Substitutions in a nanobody designed against a bacterial winged helix-turn-helix protein

The starting design was a 126-residue nanobody that sat across a helix end, a loop and the neighboring strands of its target, a bacterial winged helix-turn-helix domain-containing protein. All structures and binding changes described here came from computation, not from measurement.

Target sequence: MITQQIGENAGKIWKVIDENGVMDIPGLTKETNLDEQQILLAIGWLSREGKICHFNIDNNWKVQLIY

Starting nanobody: QVQLVESGGGLVQAGGSLRLSCAVSGRTDSIRYIGWFRQAPGKEREFVATIYWKSGNALYADSVKGRFTISRDTAKNMVFLQMNSLKIEDTALYYCAVRDRGSRGTVAEAARYAYWGQGTQVTVSS

Predicted structure:
Amino acid sequence: MITQQIGENAGKIWKVIDENGVMDIPGLTKETNLDEQQILLAIGWLSREGKICHFNIDNNWKVQLIY
Amino acid sequence: QVQLVESGGGLVQAGGSLRLSCAVSGRTDSIRYIGWFRQAPGKEREFVATIYWKSGNALYADSVKGRFTISRDTAKNMVFLQMNSLKIEDTALYYCAVRDRGSRGTVAEAARYAYWGQGTQVTVSS
Repeated sequence: MITQQIGENAGKIWKVIDENGVMDIPGLTKETNLDEQQILLAIGWLSREGKICHFNIDNNWKVQLIY
Repeated sequence: QVQLVESGGGLVQAGGSLRLSCAVSGRTDSIRYIGWFRQAPGKEREFVATIYWKSGNALYADSVKGRFTISRDTAKNMVFLQMNSLKIEDTALYYCAVRDRGSRGTVAEAARYAYWGQGTQVTVSS
């Protein structure tokens, strides 16, 4: 189901960010082979759980974990 | 407790280079990022660069991107800042700082770094 898939993708992205540190969307695409839509949904999932925060450097959107 | 000692500051002409070092000791198992910040007289502390301890991946402020390189040596518990093409506006007291596991906010926010060194002065002359 789509909800389960979003949760599984959130887990993949969490692990990738935990391994690499701060990332942007192109980096997440490369590391996970998920498309941008899947990544954005997973980021939303992590944001609701309070596990991720967002910021911009030079208009480049970054994500990082909160533990 | 984590202790941080910066070194490598000095006086350099514009266009020159310096390499800063940060020795990290104490309890290091919770370290996530080690960053460099700088403070010029009358200004607030400014983010320069940070490195993710686990991967070595780096993030830079726009003002230094392409000129500065942050790196680490995990065997020696050291972080370095190679500063090339130095400008007069790079003159500042440079601090290294540790962001640990429990930190809130972003890696670019000085208030979110738990431990700080005393700083090393970099002075760029014309």

Numbering is sequential along each chain, with no antibody scheme applied. In CDR2, the nanobody's Tyr52, Lys54, Ser55 and Asn57 gathered around the target's Asp18 to Gly21, where the helix ends, while Leu59 lay against the target's Phe55, Ile57 and Lys62. Tyr33 of CDR1 rested on the target's Val22. In CDR3, Gly105 and Val107 made backbone hydrogen bonds to the target's Gln64, and Thr106 and Val107 touched its Phe55. Every substitution below was in the nanobody.

The first mutant, S55H in CDR2, was predicted to impair binding severely. The serine had nestled against the target's Asn20 and hydrogen-bonded to its backbone. With histidine, the complex could not be modelled reliably. A ring may be too bulky where a small hydroxyl approached the main chain so closely.

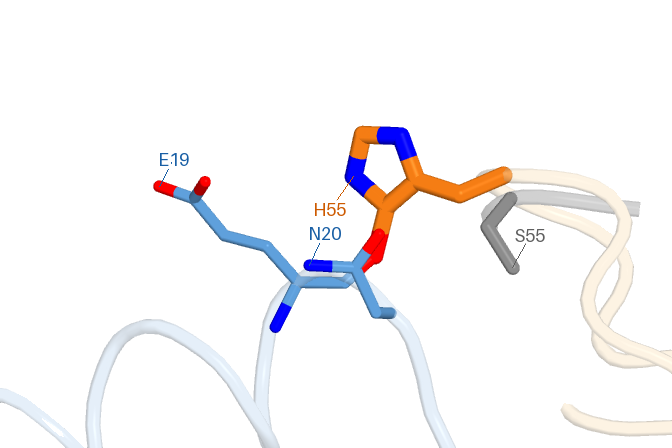
S55H beside the target's Glu19 and Asn20, with the old side chain in gray, the new one in orange and target residues in blue. Throughout, dashed lines are the polar contacts of just the one model drawn; the discussion ignores those that don't recur across predictions.

With A108I in CDR3, the modelled interaction got stronger. Alanine had made no consistent contact, whereas isoleucine reached the target's Phe55. A branched hydrocarbon suits an aromatic face, and the gain probably came from covering more nonpolar surface. This became the best design so far.

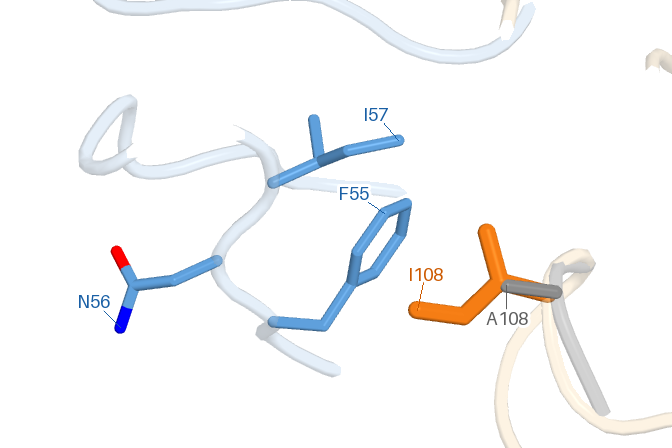
A108I with the target's Phe55, Asn56 and Ile57.

L59F in CDR2 together with S103D in CDR3 scored far below that design. Phe59 kept the leucine's contacts with the target's Phe55 and Ile57 and also reached Lys62, while position 103 only grazed the target's Ile66 before and after. These contacts did not explain the drop, and neither substitution could be singled out.

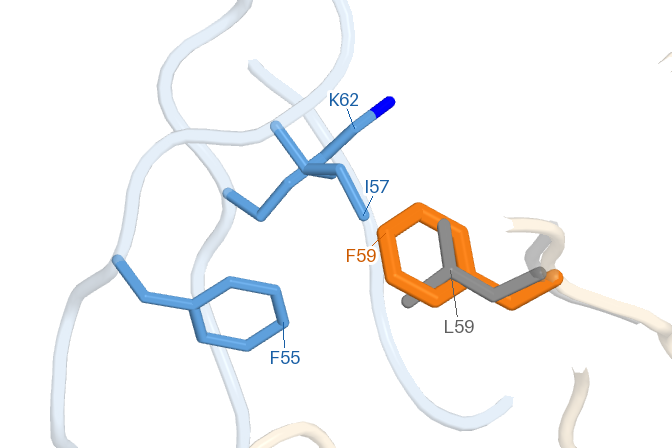
L59F with the target's Phe55, Ile57 and Lys62.

The CDR2 pair Y52H and N57Q was computed to be strongly unfavorable. Tyr52 had stretched along the target's Asp18 to Gly21 and hydrogen-bonded to the Asp18 backbone, but histidine engaged only Asn20 and Gly21. Gln57 kept the backbone bond to the target's Asn20 and added one to Val22. Elsewhere, the nanobody's Lys54 and Lys65 lost salt bridges to the target's Asp18 and Asp58, respectively, and its Arg101 left Tyr67. The new hydrogen bonds apparently did not make up for the wider disturbance.

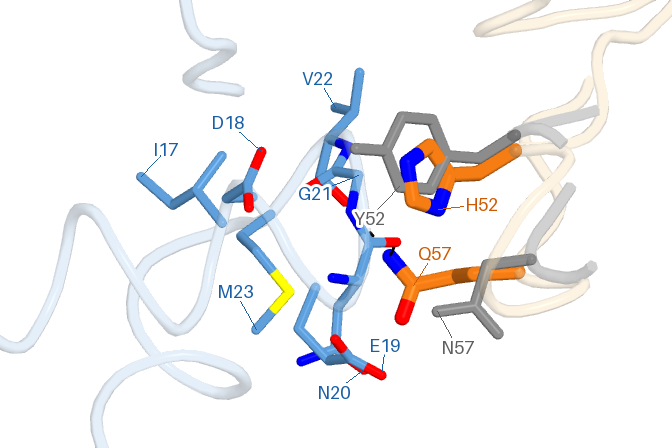
Y52H and N57Q along the target's Ile17 to Met23.

Combining Y33K in CDR1 with I108S in CDR3 was expected to reduce affinity sharply. Tyr33 had covered the target's Val22 and hydrogen-bonded to its backbone, and Ile108 had leaned on the target's Phe55. The mutant gave no trustworthy arrangement. Both substitutions put polar groups at nonpolar contacts, so either could have been responsible.

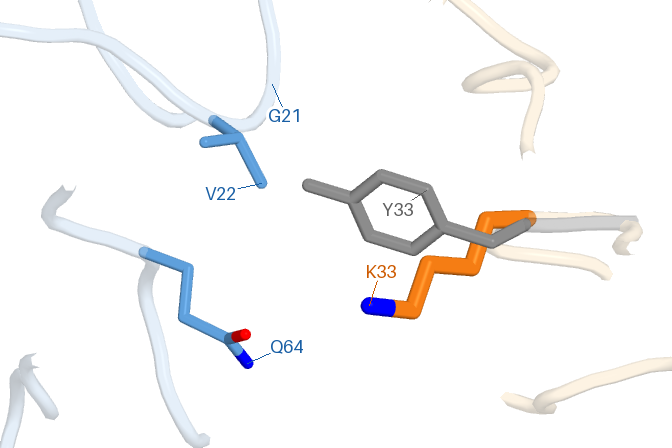
Y33K near the target's Gly21, Val22 and Gln64, with the mutant overlaid on the earlier design's pose.

When Y52H was made alone, the modelled interaction got weaker. Histidine stayed against the target's Asn20 and Gly21 and bonded to the Gly21 backbone, but no longer reached Asp18 or Glu19. The loss was smaller than for the earlier pair, suggesting that N57Q had added to that penalty.

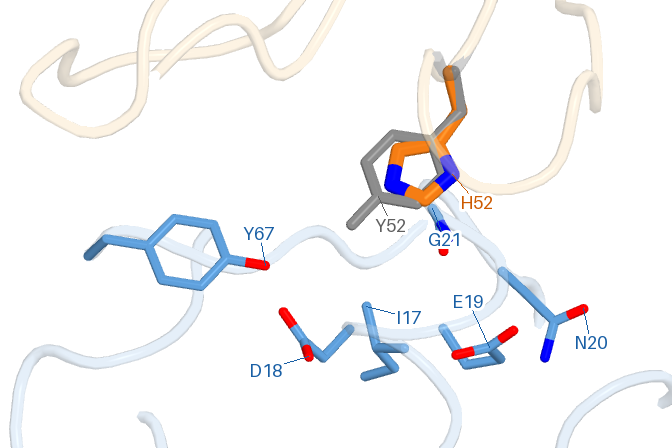
Y52H with the target's Ile17 to Gly21 and Tyr67.

The mutant carrying Y33F in CDR1 and G105W in CDR3 scored below the best design so far. Phe33 lay against the target's Gly21 and Val22, without the tyrosine's hydrogen bond. Trp105 lost the glycine's backbone bond to the target's Gln64 and only brushed Cys53 and Gln64, and the nanobody's Lys65 salt bridge to Asp58 also went. Glycine allows close approaches and backbone shapes that tryptophan may not, though this pair alone could not assign the cost.

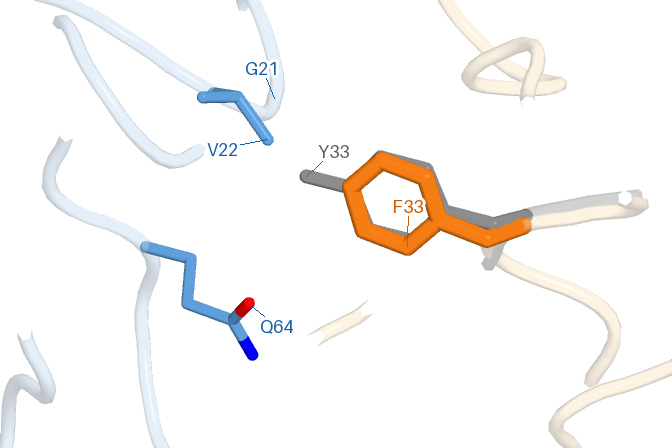
Y33F with the target's Gly21, Val22 and Gln64.

Y33N by itself was predicted to impair binding badly. In place of the tyrosine's firm seat on the target's Val22, there was no dependable model of the complex. Asparagine can form hydrogen bonds, but it is short and polar and probably could not replace the ring's surface.

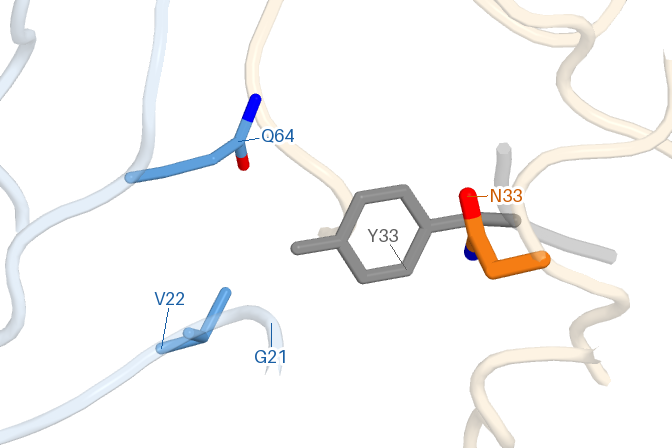
Y33N with the target's Gly21, Val22 and Gln64.

Y33F alone left predicted binding about the same, and the tyrosine was retained. The hydrogen bond to the target's Val22 backbone disappeared, but the ring still covered Val22 and also met Gly21. The ring therefore seemed to matter more than the hydroxyl, which pointed to G105W as the likelier liability in the earlier pair.

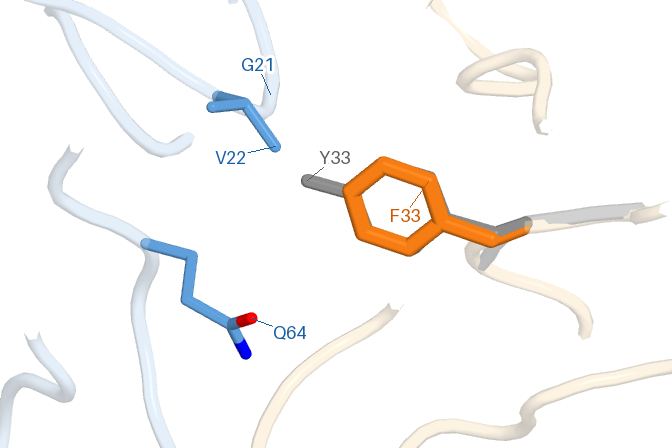
Y33F beside the target's Gly21, Val22 and Gln64.

Next, R101D with R112A, both in CDR3, was computed to be favorable. Arg101 had lain against the target's Tyr67, which the shorter aspartate hardly reached, and position 112 had no lasting contact in either form. The contacts did not account for the gain. Removing positive charge might have changed the loop's preferred shape, but the two effects were not separated. Both substitutions joined A108I in the best design so far.

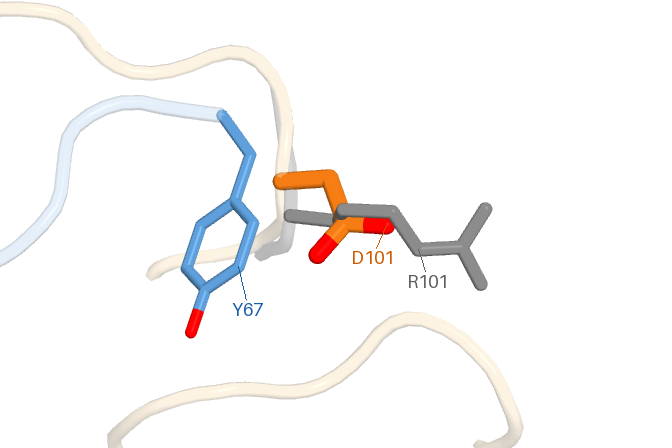
R101D with the target's Tyr67.

On this new background, Y33F again made little difference to the modelled interaction and was not kept. Phenylalanine gave up the hydrogen bond and rested on the target's Gly21 and Val22, while the nanobody's Val107 lost contact with Val22. The hydroxyl once more looked dispensable.

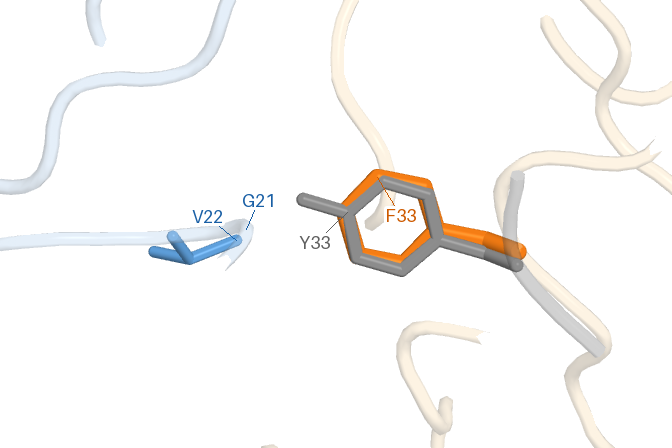
Y33F with the target's Gly21 and Val22.

Y33P in CDR1 plus Y113N in CDR3 was expected to reduce affinity greatly. Proline made no persistent contact where tyrosine had held the target's Val22. The nanobody's Tyr52 now touched Val22 instead and lost its hold on Asp18 and Glu19. Position 113 had no stable target contact either way. The result fitted a need for a ring like tyrosine's at 33, although Y113N could have disturbed the loop from within.

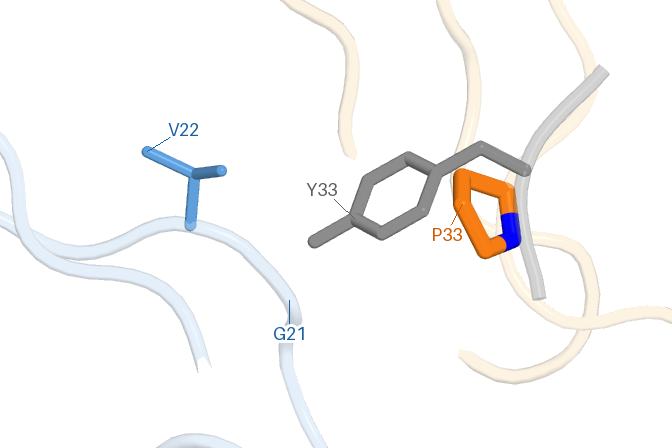
Y33P with the target's Gly21 and Val22.

Y52H, repeated on the current design, scored about level with it and was not adopted. As before, histidine traded contact with the target's Asp18 and Glu19 for a backbone bond to Gly21. The same local change had been costly earlier, so its effect seemed to depend on the background, for reasons the contacts did not show.

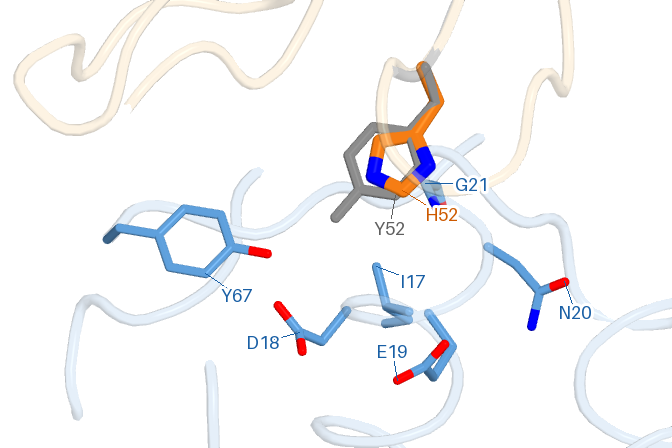
Y52H beside the target's Ile17 to Gly21 and Tyr67.

R99Y in CDR3 was predicted to improve binding. Arginine had only skimmed the target's Gln64 and Leu65, whereas tyrosine hydrogen-bonded to Gln64. A stiff ring may hold a polar group in place more readily than a long, flexible chain does. Although the nanobody's Val107 lost its contact with Val22, this mutant became the best design so far.

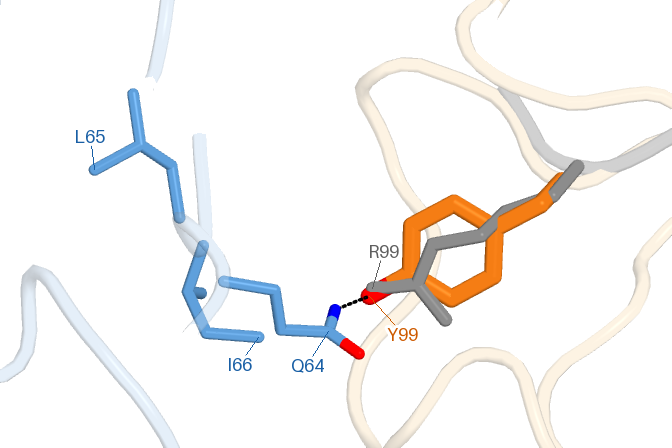
R99Y with the target's Gln64, Leu65 and Ile66.

Pairing S55A in CDR2 with the reversion Y99R made the modelled interaction weaker. Alanine, lacking a hydroxyl, lost the bond to the target's Asn20 backbone, and arginine lost the bond to Gln64, leaving only glancing contacts at both sites. The nanobody's Arg32 gained a hydrogen bond to Tyr67 and its Val107 returned to Val22, without making up the difference. Since the reversion undid an earlier gain, the cost of S55A itself remained unknown.

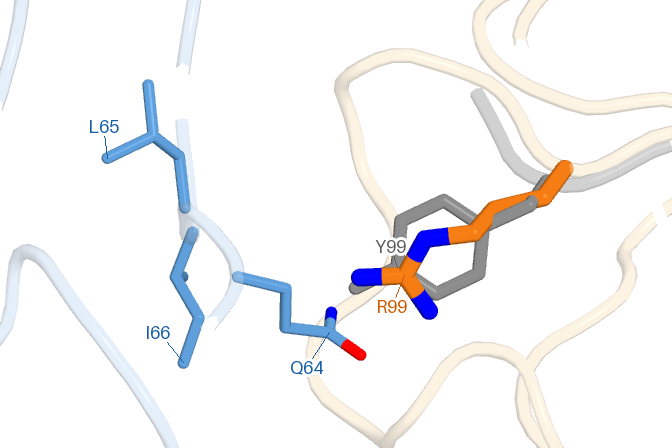
Y99R with the target's Gln64, Leu65 and Ile66.

Y99Q with I108N, both in CDR3, was computed to be unfavorable. Glutamine still hydrogen-bonded to the target's Gln64, and asparagine still touched its Phe55. The nanobody's Val107 regained Val22, but its framework Phe47 lost the target's Ile57 and its Arg104 lost Ile66. An amide is probably a poorer partner for Phe55 than isoleucine, and glutamine lacks tyrosine's rigidity, so either could have contributed.

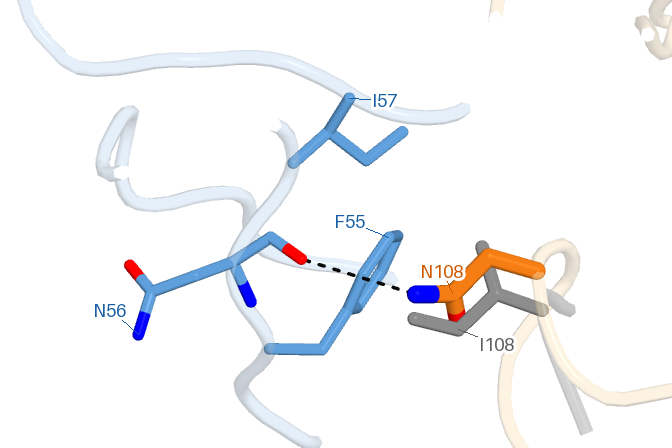
I108N with the target's Phe55, Asn56 and Ile57.

Y52F in CDR2 with Y99S in CDR3 scored below the best design so far. Phe52 still spanned the target's Asp18 to Gly21 but lacked the tyrosine's hydrogen bonds to the Asp18 backbone and Tyr67, and serine appeared too short to reach Gln64. The nanobody's Arg32 lost its salt bridge to Asp18, Leu59 shifted from Ile57 toward Val22, Arg104 left Ile66, and Val107 settled against Gln64. With polar contacts lost at both substituted sites, neither could be blamed alone.

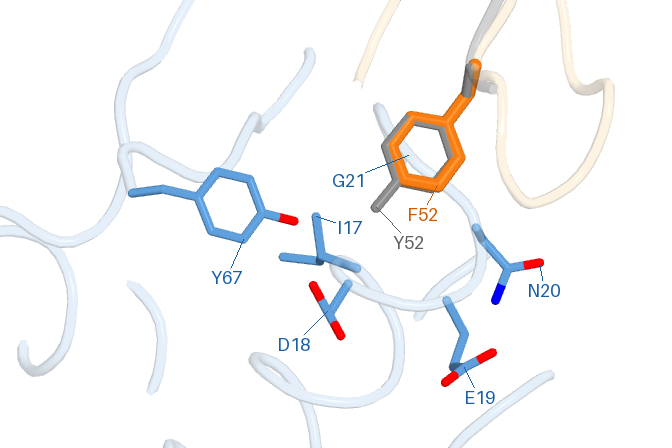
Y52F with the target's Ile17 to Gly21 and Tyr67.

The best design overall carried R99Y, R101D, A108I and R112A, all in CDR3. It scored far above the start, and its interface was modelled with confidence.

Final nanobody: QVQLVESGGGLVQAGGSLRLSCAVSGRTDSIRYIGWFRQAPGKEREFVATIYWKSGNALYADSVKGRFTISRDTAKNMVFLQMNSLKIEDTALYYCAVYDDGSRGTVIEAAAYAYWGQGTQVTVSS

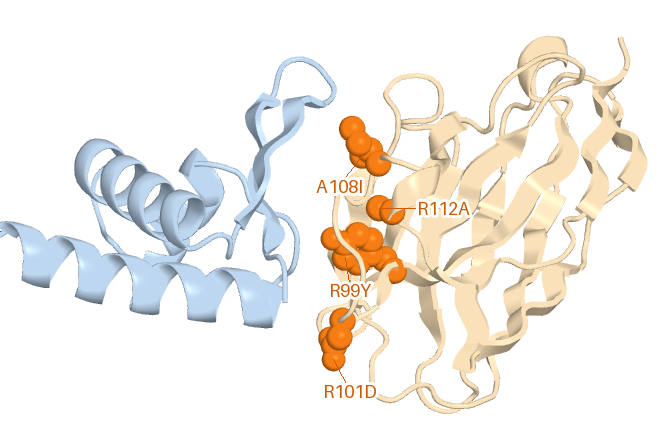
The final complex, with the target in pale blue, the nanobody in pale orange and the side chains that differ from the start as orange spheres.

The predictions favored a binder that held both the target's helix end and its strands. At the helix end and adjoining loop, that meant an aromatic side chain at nanobody position 33 over the target's Val22, with tyrosine or phenylalanine serving about equally. It also meant keeping the small Ser55 and Asn57 against the target's Asn20 backbone, and Arg32 and Lys54 near its acidic Asp18. Tyrosine was the safest choice at 52, though histidine was tolerated in one background.

On the strands, the predictions favored nonpolar Ile108 against the target's Phe55, alongside Leu59 and Val107, with Tyr99 and the backbone of Gly105 and Val107 bonding to its Gln64. Asp101 and Ala112 were favored as a pair, for unclear reasons. The clearest things to avoid were histidine at 55 and a short polar residue in place of the ring at 33. Bulk at 59 or 105, a longer amide at 57 and polar residues at 108 also looked unfavorable, but that evidence came only from double mutants.